Editing a minibinder against benzoylsuccinyl-CoA thiolase

The target is bacterial benzoylsuccinyl-CoA thiolase, possibly just one domain of it.

Target sequence: MSEQRVPAVPGLFTEEGGARVLGNRCTGCNTPYFPKAAACHNPRCAESKMEDAAFGGKGVIWSYSVADFAPPPPHKFDKPFKPYAIGVVDLECGLRLVGQMVDAPEAVKVGAPVELVIDTLYHEDDKAFTSWKFKLV

Starting binder: GPKFYFSFIEYLIFLNEIKDFAIELIREMKKEGASDEEIKKRLKELYKFYEEYYGYGFFDNMFDKLISEV

Computed backbone of the complex, before any changes:
């Protein structure tokens, strides 16, 4: 039987029908948010009606940073620790989203095309705990 | 303030919130006439706990680009 995949935090992303994060957007100015915002933060928009939205697909790396050392407890990570990149990605859908890169830090550069995927953060009790990530196209 | 109480996934969520809060802070400080250097200093002070966690300079590129963009 395959290893069970479990969202590391439920309710923030989905794989069914394609990898997506679950956020919202302002119905007045169409500004997207993840995590969900209680109200629109656009100072040029007076309307605060928010509707649920899912965001995924392709994007480009706008900025990134590298984590060079293992985080302290209670952080969970597969051993041995490997440095990883955190990307800030402009998705084609308009959401700027922060997430871990699948790819090794040495391969990551600003402007590189990526796609949103759901991938394993760590394993525990024969389960793979998943999160949104970005993968170089 | 908080120390070592967040799981890794909670830090991923907070990274997205830091991006949004930084934009709001930058807008407010620019409205008040602050320089880019003053804004950067303020951002790094507010998020120094996360830099201790991820490494010094971890947010520098994002903050510099946000300050320039906003």

All structures and binding outcomes here are computed predictions, with nothing measured.

Trial 1. The F4W, F6L, Y54F, E69V variant is predicted to associate far less readily than the incumbent, which for now is the starting binder. It has no reliable pose, so only the old contacts can guide us. Binder Phe4, Phe6 and Tyr54 only graze the target, while Glu69 lies against target Trp62 and forms a salt bridge with Arg96. Valine cannot make that bridge, a plausible cost, though any of the edits could be responsible.

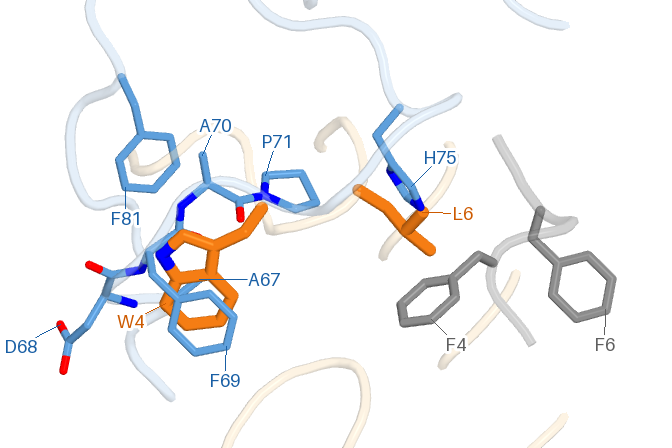
F4W and F6L overlaid on the earlier pose near target Phe69, Pro71 and His75, with old side chains gray, new ones orange and target residues blue. The close-ups each come from a single predicted structure, whose polar contacts are dashed; the text goes by what most predictions agree on, which may be fewer bonds.

Trial 2. Following F4Y, L12E, I13L and E17Y, the binder is predicted to bind much more weakly, and it cannot be placed with confidence. In the incumbent's first helix, Leu12 rests on target Trp132, Ile13 on target Val9 and Leu12, and Glu17 on target Pro35. Putting a carboxylate against that greasy surface makes L12E the natural suspect, but it is not tested alone.

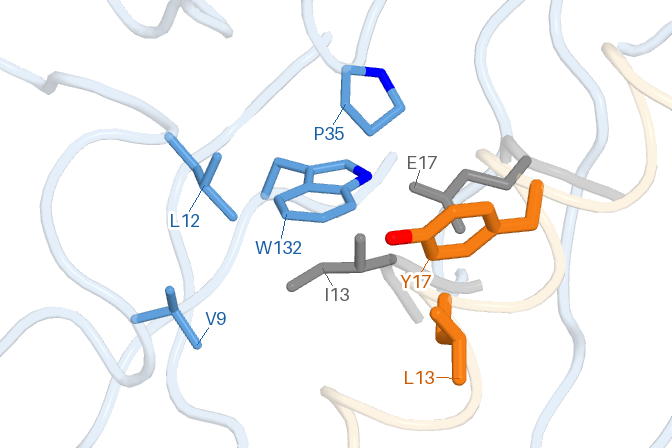
I13L and E17Y overlaid on the earlier pose, with target Val9, Leu12, Pro35 and Trp132.

Trial 3. The F6K mutant is expected to bind about as avidly as the incumbent. This binder loop position brushes target Pro74 and His75 with either side chain, and lysine also skims Lys76. Target His75 loses its packing with binder Phe8 but gains packing from Tyr54 and a hydrogen bond from the Tyr5 backbone. The ring at position 6 seems dispensable, and the incumbent stays.

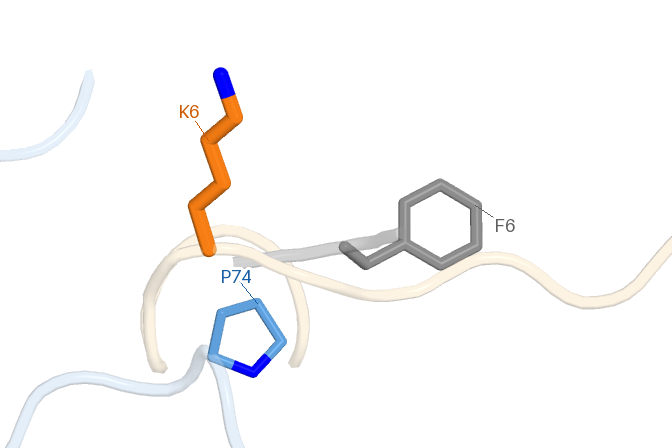
F6K beside target Pro74, with the old binder overlaid on the new pose.

Trial 4. With N16A, E17F, F58Q and M62Y, predicted association falls far below the incumbent's, and no dependable pose emerges. Binder Asn16 had hydrogen-bonded to the backbone of target Val98, which an alanine side chain cannot do. Binder Phe58, in the third helix, had covered target Ser65, Val66, Ala67 and Ile86, a largely nonpolar patch that probably suits glutamine poorly. Either loss could matter, as could the new rings at 17 and 62.

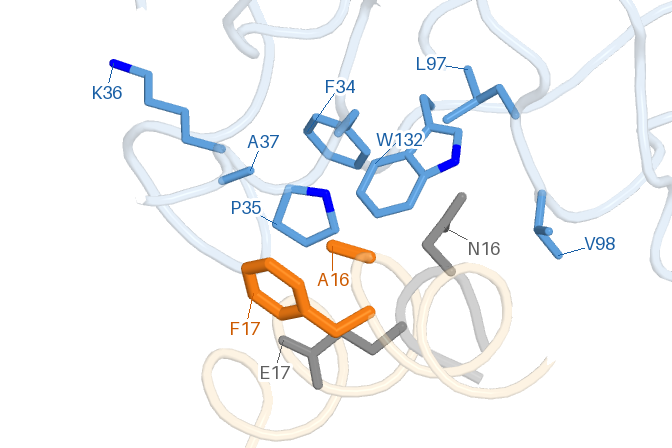
N16A and E17F overlaid on the earlier pose, near target Phe34, Pro35, Leu97 and Val98.

Trial 5. After K19S, D20I, F58Q and L66W, modelled binding is much weaker, again without a trustworthy pose. Serine is probably too short to reach target Arg96 and Val98 as binder Lys19 does, and tryptophan may crowd target Trp62 where binder Leu66 fits. Binder Asp20 had hardly any contact to lose. F58Q has now appeared in two poor variants, which is suggestive without isolating it.

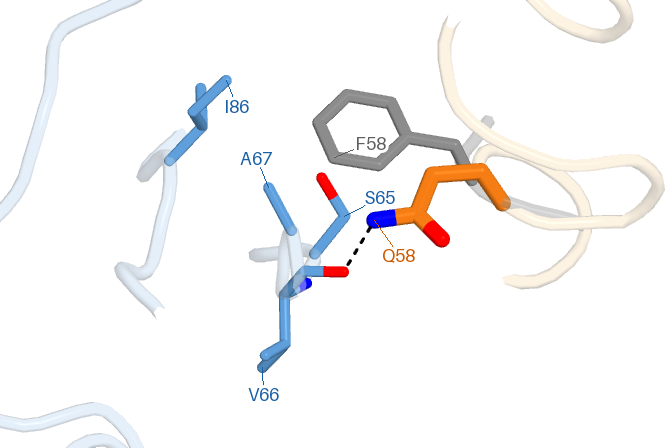
F58Q with target Ser65, Val66, Ala67 and Ile86.

Trial 6. The I9W, N16K mutant should, by prediction, bind far less avidly than the incumbent. Its pose is unresolved. Binder Ile9 normally nestles among target Ala8, Val9, Ser131 and Trp132, where an indole may be too large. Lysine at 16 replaces the amide that bonds to the target Val98 backbone and brings a positive charge near target Arg96. Both explanations are inferences from the incumbent's structure.

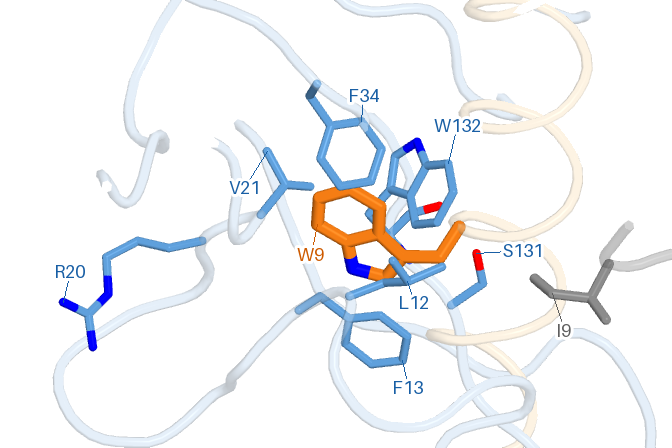
I9W overlaid on the earlier pose, near target Leu12, Phe13, Ser131 and Trp132.

Trial 7. The variant carrying F4Y, S7H, K65N and L66Y is computed to associate much less readily than the incumbent, and it finds no convincing pose. Binder Phe4 and Ser7 are peripheral, but Lys65 and Leu66 both lean on target Trp62, and Lys65 also hydrogen-bonds to its backbone. A shorter side chain next to a bulkier one could spoil that fit.

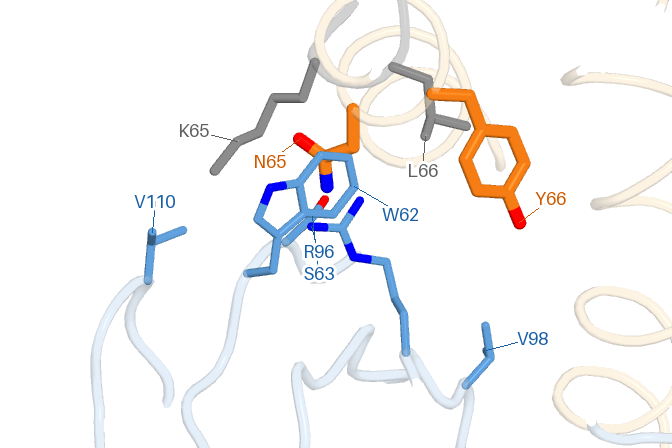
K65N and L66Y overlaid on the earlier pose, around target Trp62, Ser63 and Arg96.

Trial 8. Following F6K, F8H, N16Q and K19L, the binder is predicted to bind more strongly, and this becomes the incumbent. Binder His8 gives up the contacts Phe8 had with target His75, but keeps a ring against Tyr84 and Leu121 and adds a hydrogen bond to Gln100. Binder Gln16, longer than asparagine, bonds to the target backbone at both Arg96 and Val98 and packs on Leu97. Binder Leu19 trades target Arg96 and Val98 for Val88, and binder Lys6 settles on target Pro74.

Elsewhere, binder Ile13 picks up target Phe34 and Pro35 and binder Leu12 reaches target Ile86, while binder Glu17 leaves Pro35 and binder Asn61 loses its bond to target Ser63. F6K alone made little difference, so the new hydrogen bonds are an attractive explanation, but no single edit can take the credit.

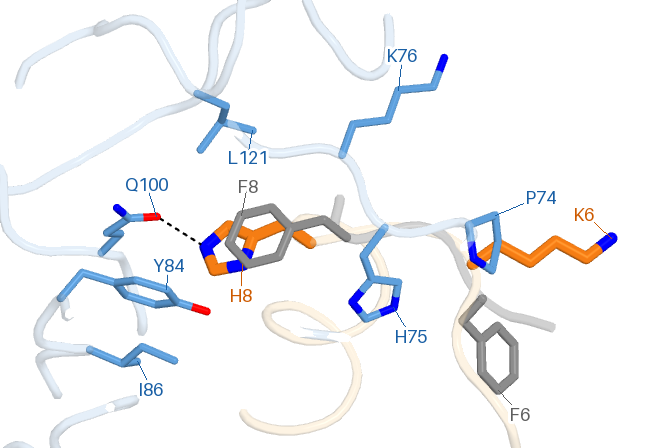
F8H and F6K with target Pro74, His75, Tyr84, Gln100 and Leu121.

Trial 9. The K65R mutant is expected to bind less avidly than the incumbent. Like lysine, the binder's arginine packs on target Trp62 and hydrogen-bonds to its backbone. The contacts do not explain the drop, but they show that keeping the charge and the partner does not make a swap harmless.

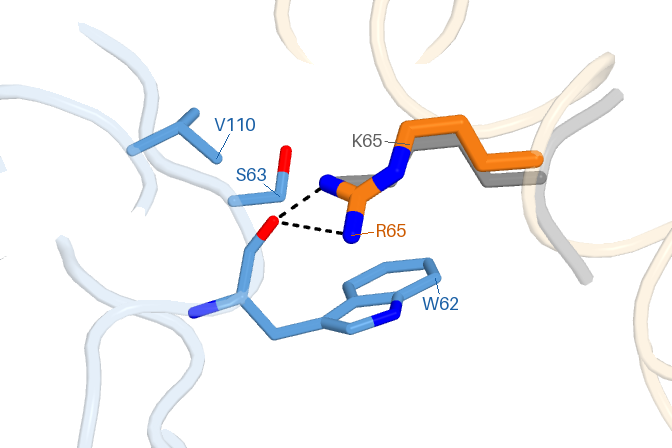
K65R with target Trp62, Ser63 and Val110.

Trial 10. The Y5P variant is predicted to associate more readily than the incumbent and replaces it. The binder's contact here is a backbone hydrogen bond to target His75, which survives the loss of the tyrosine ring. Binder Tyr54 also gains packing on target Pro72. Proline restricts the backbone, so it may hold this loop in a shape suited to that bond.

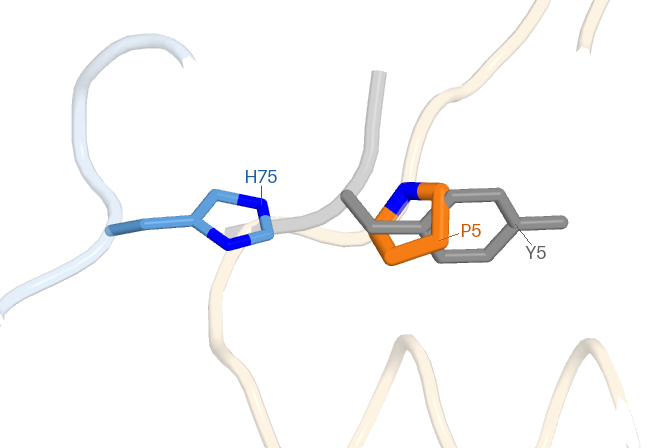
Y5P beside target His75.

Trial 11. With F58M and D64S, modelled binding strengthens, and both edits are carried forward. Binder Met58 keeps Phe58's packing on target Ser65 and Ile86 but drops Val88, and neither residue at binder position 64 touches the target steadily. The gains are in the neighbouring binder loop: Tyr54 packs on target Phe69, and Tyr56 hydrogen-bonds through its backbone to target Ser65 and also bonds to the backbone of Phe69.

These come at the price of binder Leu12 and Leu15 leaving target Ile86, and binder Gln16 no longer packing on target Val98. A flexible but still nonpolar methionine may let the loop settle, although D64S could contribute indirectly.

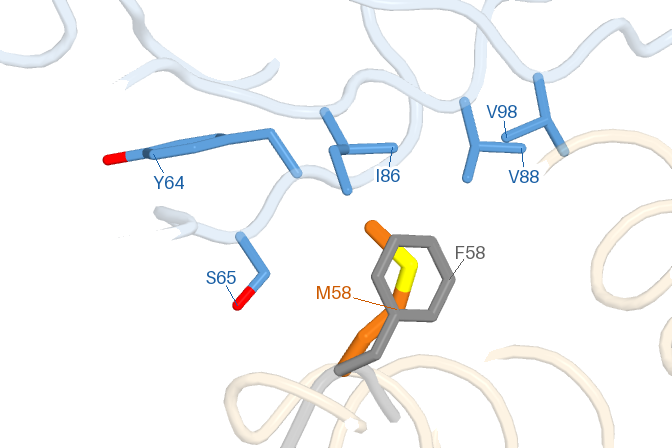
F58M with target Tyr64, Ser65, Ile86, Val88 and Val98.

Trial 12. The K6T, S7T, I9L, Y56I mutant is predicted to bind far less avidly than the incumbent. The threonines contact the target much as their predecessors did, and binder Leu9 loses only target Ser131. Binder Ile56, however, lacks Tyr56's hydrogen bonds and its packing on target Val66, Ala67 and Phe69. Binder Tyr54 also leaves Phe69, and binder Pro5 loses its bond to target His75. The damage to the tyrosine loop is the likeliest cause.

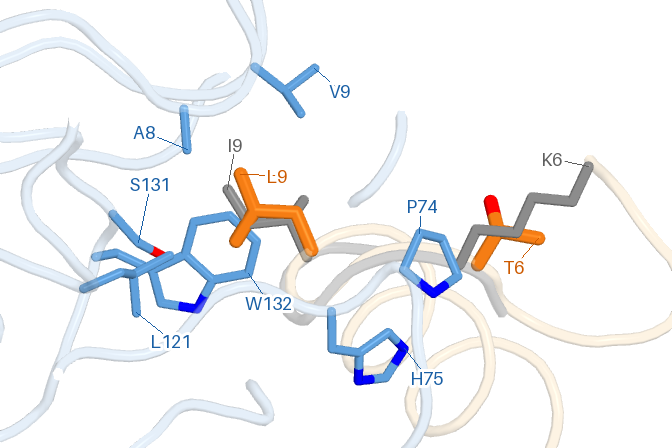
I9L and K6T with target Ala8, Val9, Pro74, Leu121 and Trp132.

Trial 13. The P5E, E69D variant is computed to associate less readily than the incumbent, and its pose shifts. Binder Glu5 makes no steady contact, so the bond to target His75 is gone. The shorter binder Asp69 bonds to target Ser63 in place of the Arg96 salt bridge. The first helix gains some packing, but binder Tyr54 comes off target Phe69 and Pro72. Loosening either end of the binder could account for this.

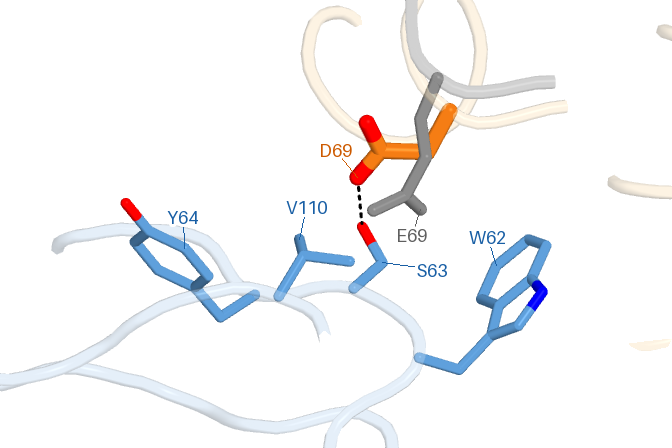
E69D near target Trp62, Ser63 and Tyr64, with the old binder overlaid on the new pose.

Trial 14. Following I13V and K65I, predicted binding is weaker. Binder Val13, one carbon smaller, holds target Pro35 but no longer reaches Phe34. Binder Ile65 still packs on target Trp62 but has no amine to bond to its backbone. Each edit removes an interaction, and binder Tyr54 slips off target Phe69 too, so the blame cannot be apportioned.

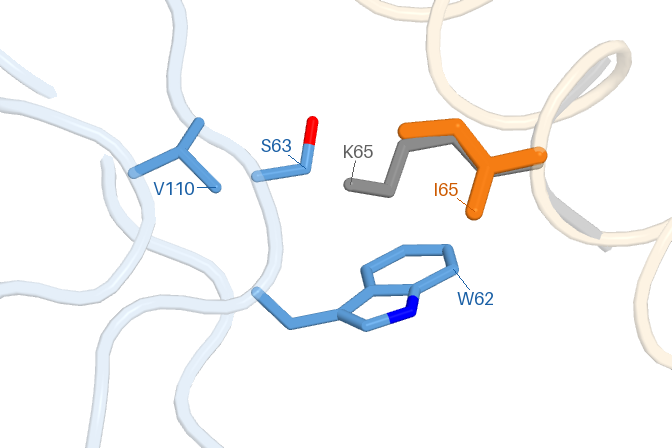
K65I with target Trp62, Ser63 and Val110.

Trial 15. The K6A, I9V, Y54S, E69Y mutant is expected to bind much less avidly than the incumbent. Binder Ala6 only grazes target Pro74, and binder Val9 loses target Ala8, Leu121 and Ser131. Binder Ser54 makes none of Tyr54's contacts with target Phe69, Pro72 and His75, while binder Tyr69 packs on target Trp62 and Arg96 without a salt bridge. Binder Tyr56 and Asn61 also lose hydrogen bonds. Extra packing along the first helix apparently cannot offset such widespread losses.

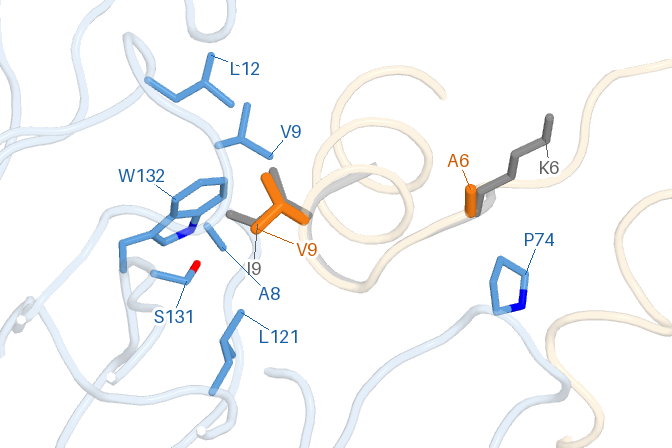
I9V and K6A with target Ala8, Val9, Pro74, Leu121 and Trp132.

Trial 16. The Y53P variant is predicted to associate less readily than the incumbent. Position 53, in the binder's second helix, now has only glancing contact with either side chain. Yet binder Tyr54 loses target Phe69, and binder Tyr56 loses both its packing on target Val66 and its bond to the Phe69 backbone. Proline lacks the amide hydrogen a helix needs, so it probably distorts the approach to the loop.

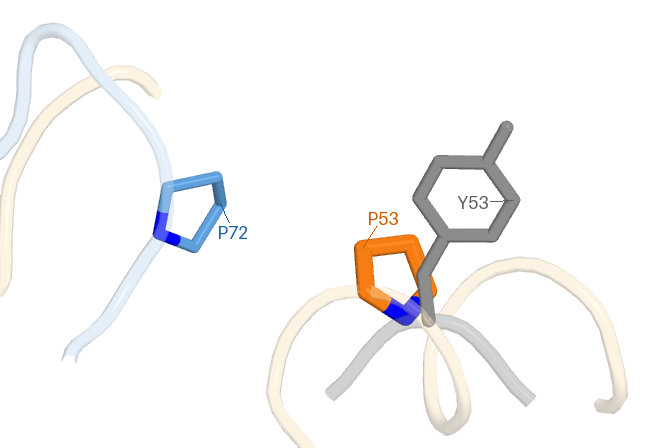
Y53P beside target Pro72.

Trial 17. After R27L, Y54F, Y56D and E69I, modelled binding is far weaker. Binder Leu27 loses Arg27's packing on target Pro43, and binder Ile69 cannot pair with target Arg96. Binder Phe54 has no hydroxyl for target His75 and only skims the surface, while binder Asp56 makes no steady contact. Once more the first helix gains packing on target Ile86, and once more a disengaged tyrosine loop accompanies the decline.

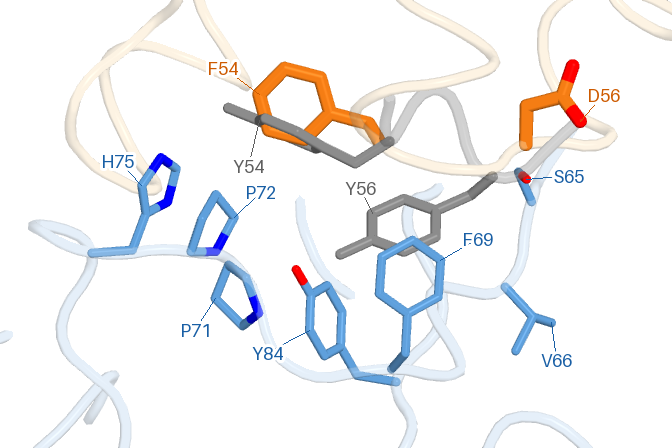
Y56D and Y54F with target Ser65, Val66, Phe69, Pro72 and His75.

The best design overall is the incumbent from trial 11, which carries Y5P, F6K, F8H, N16Q, K19L, F58M and D64S. It is predicted to bind far better than the start, with a confidently modelled interface.

Final binder: GPKFPKSHIEYLIFLQEILDFAIELIREMKKEGASDEEIKKRLKELYKFYEEYYGYGMFDNMFSKLISEV

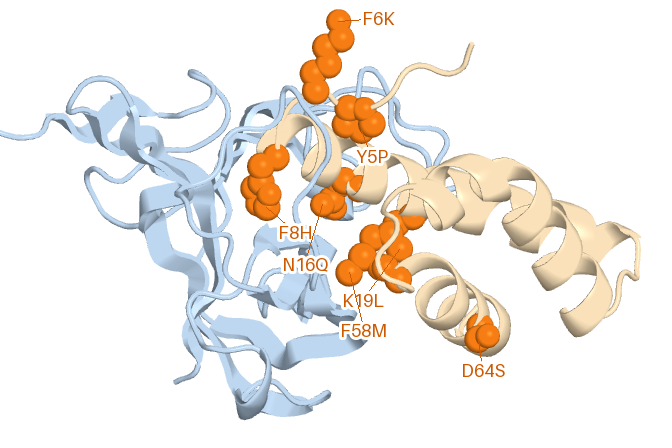
The whole final complex, with the target pale blue, the binder pale orange and side chains that differ from the start as orange spheres.

So what does this target want? The predictions favor nonpolar packing supported by hydrogen bonds, many to the target's backbone. On the binder's first helix, that means Ile9, Leu12, Ile13 and Leu15 against the surface formed by target Val9, Trp132, Phe34 and Val98. It also means a ring able to hydrogen-bond at position 8, facing target Gln100, and a long amide at 16 to reach the backbone of target Arg96 and Val98.

In the binder's loops, they favor proline at 5 beside target His75, and tyrosines at 54 and 56 along the target stretch from Ser65 to His75. On the third helix, they favor nonpolar methionine at 58 over target Ile86, Lys65 and Leu66 at target Trp62, and Glu69 paired with target Arg96.

The clearest things to avoid are proline at binder position 53 and arginine at 65, each predicted to weaken binding on its own. Replacing either loop tyrosine, resizing Ile9, putting charge at 12 or glutamine at 58, and giving up the Glu69 salt bridge also look unfavorable, though these were only tried alongside other edits.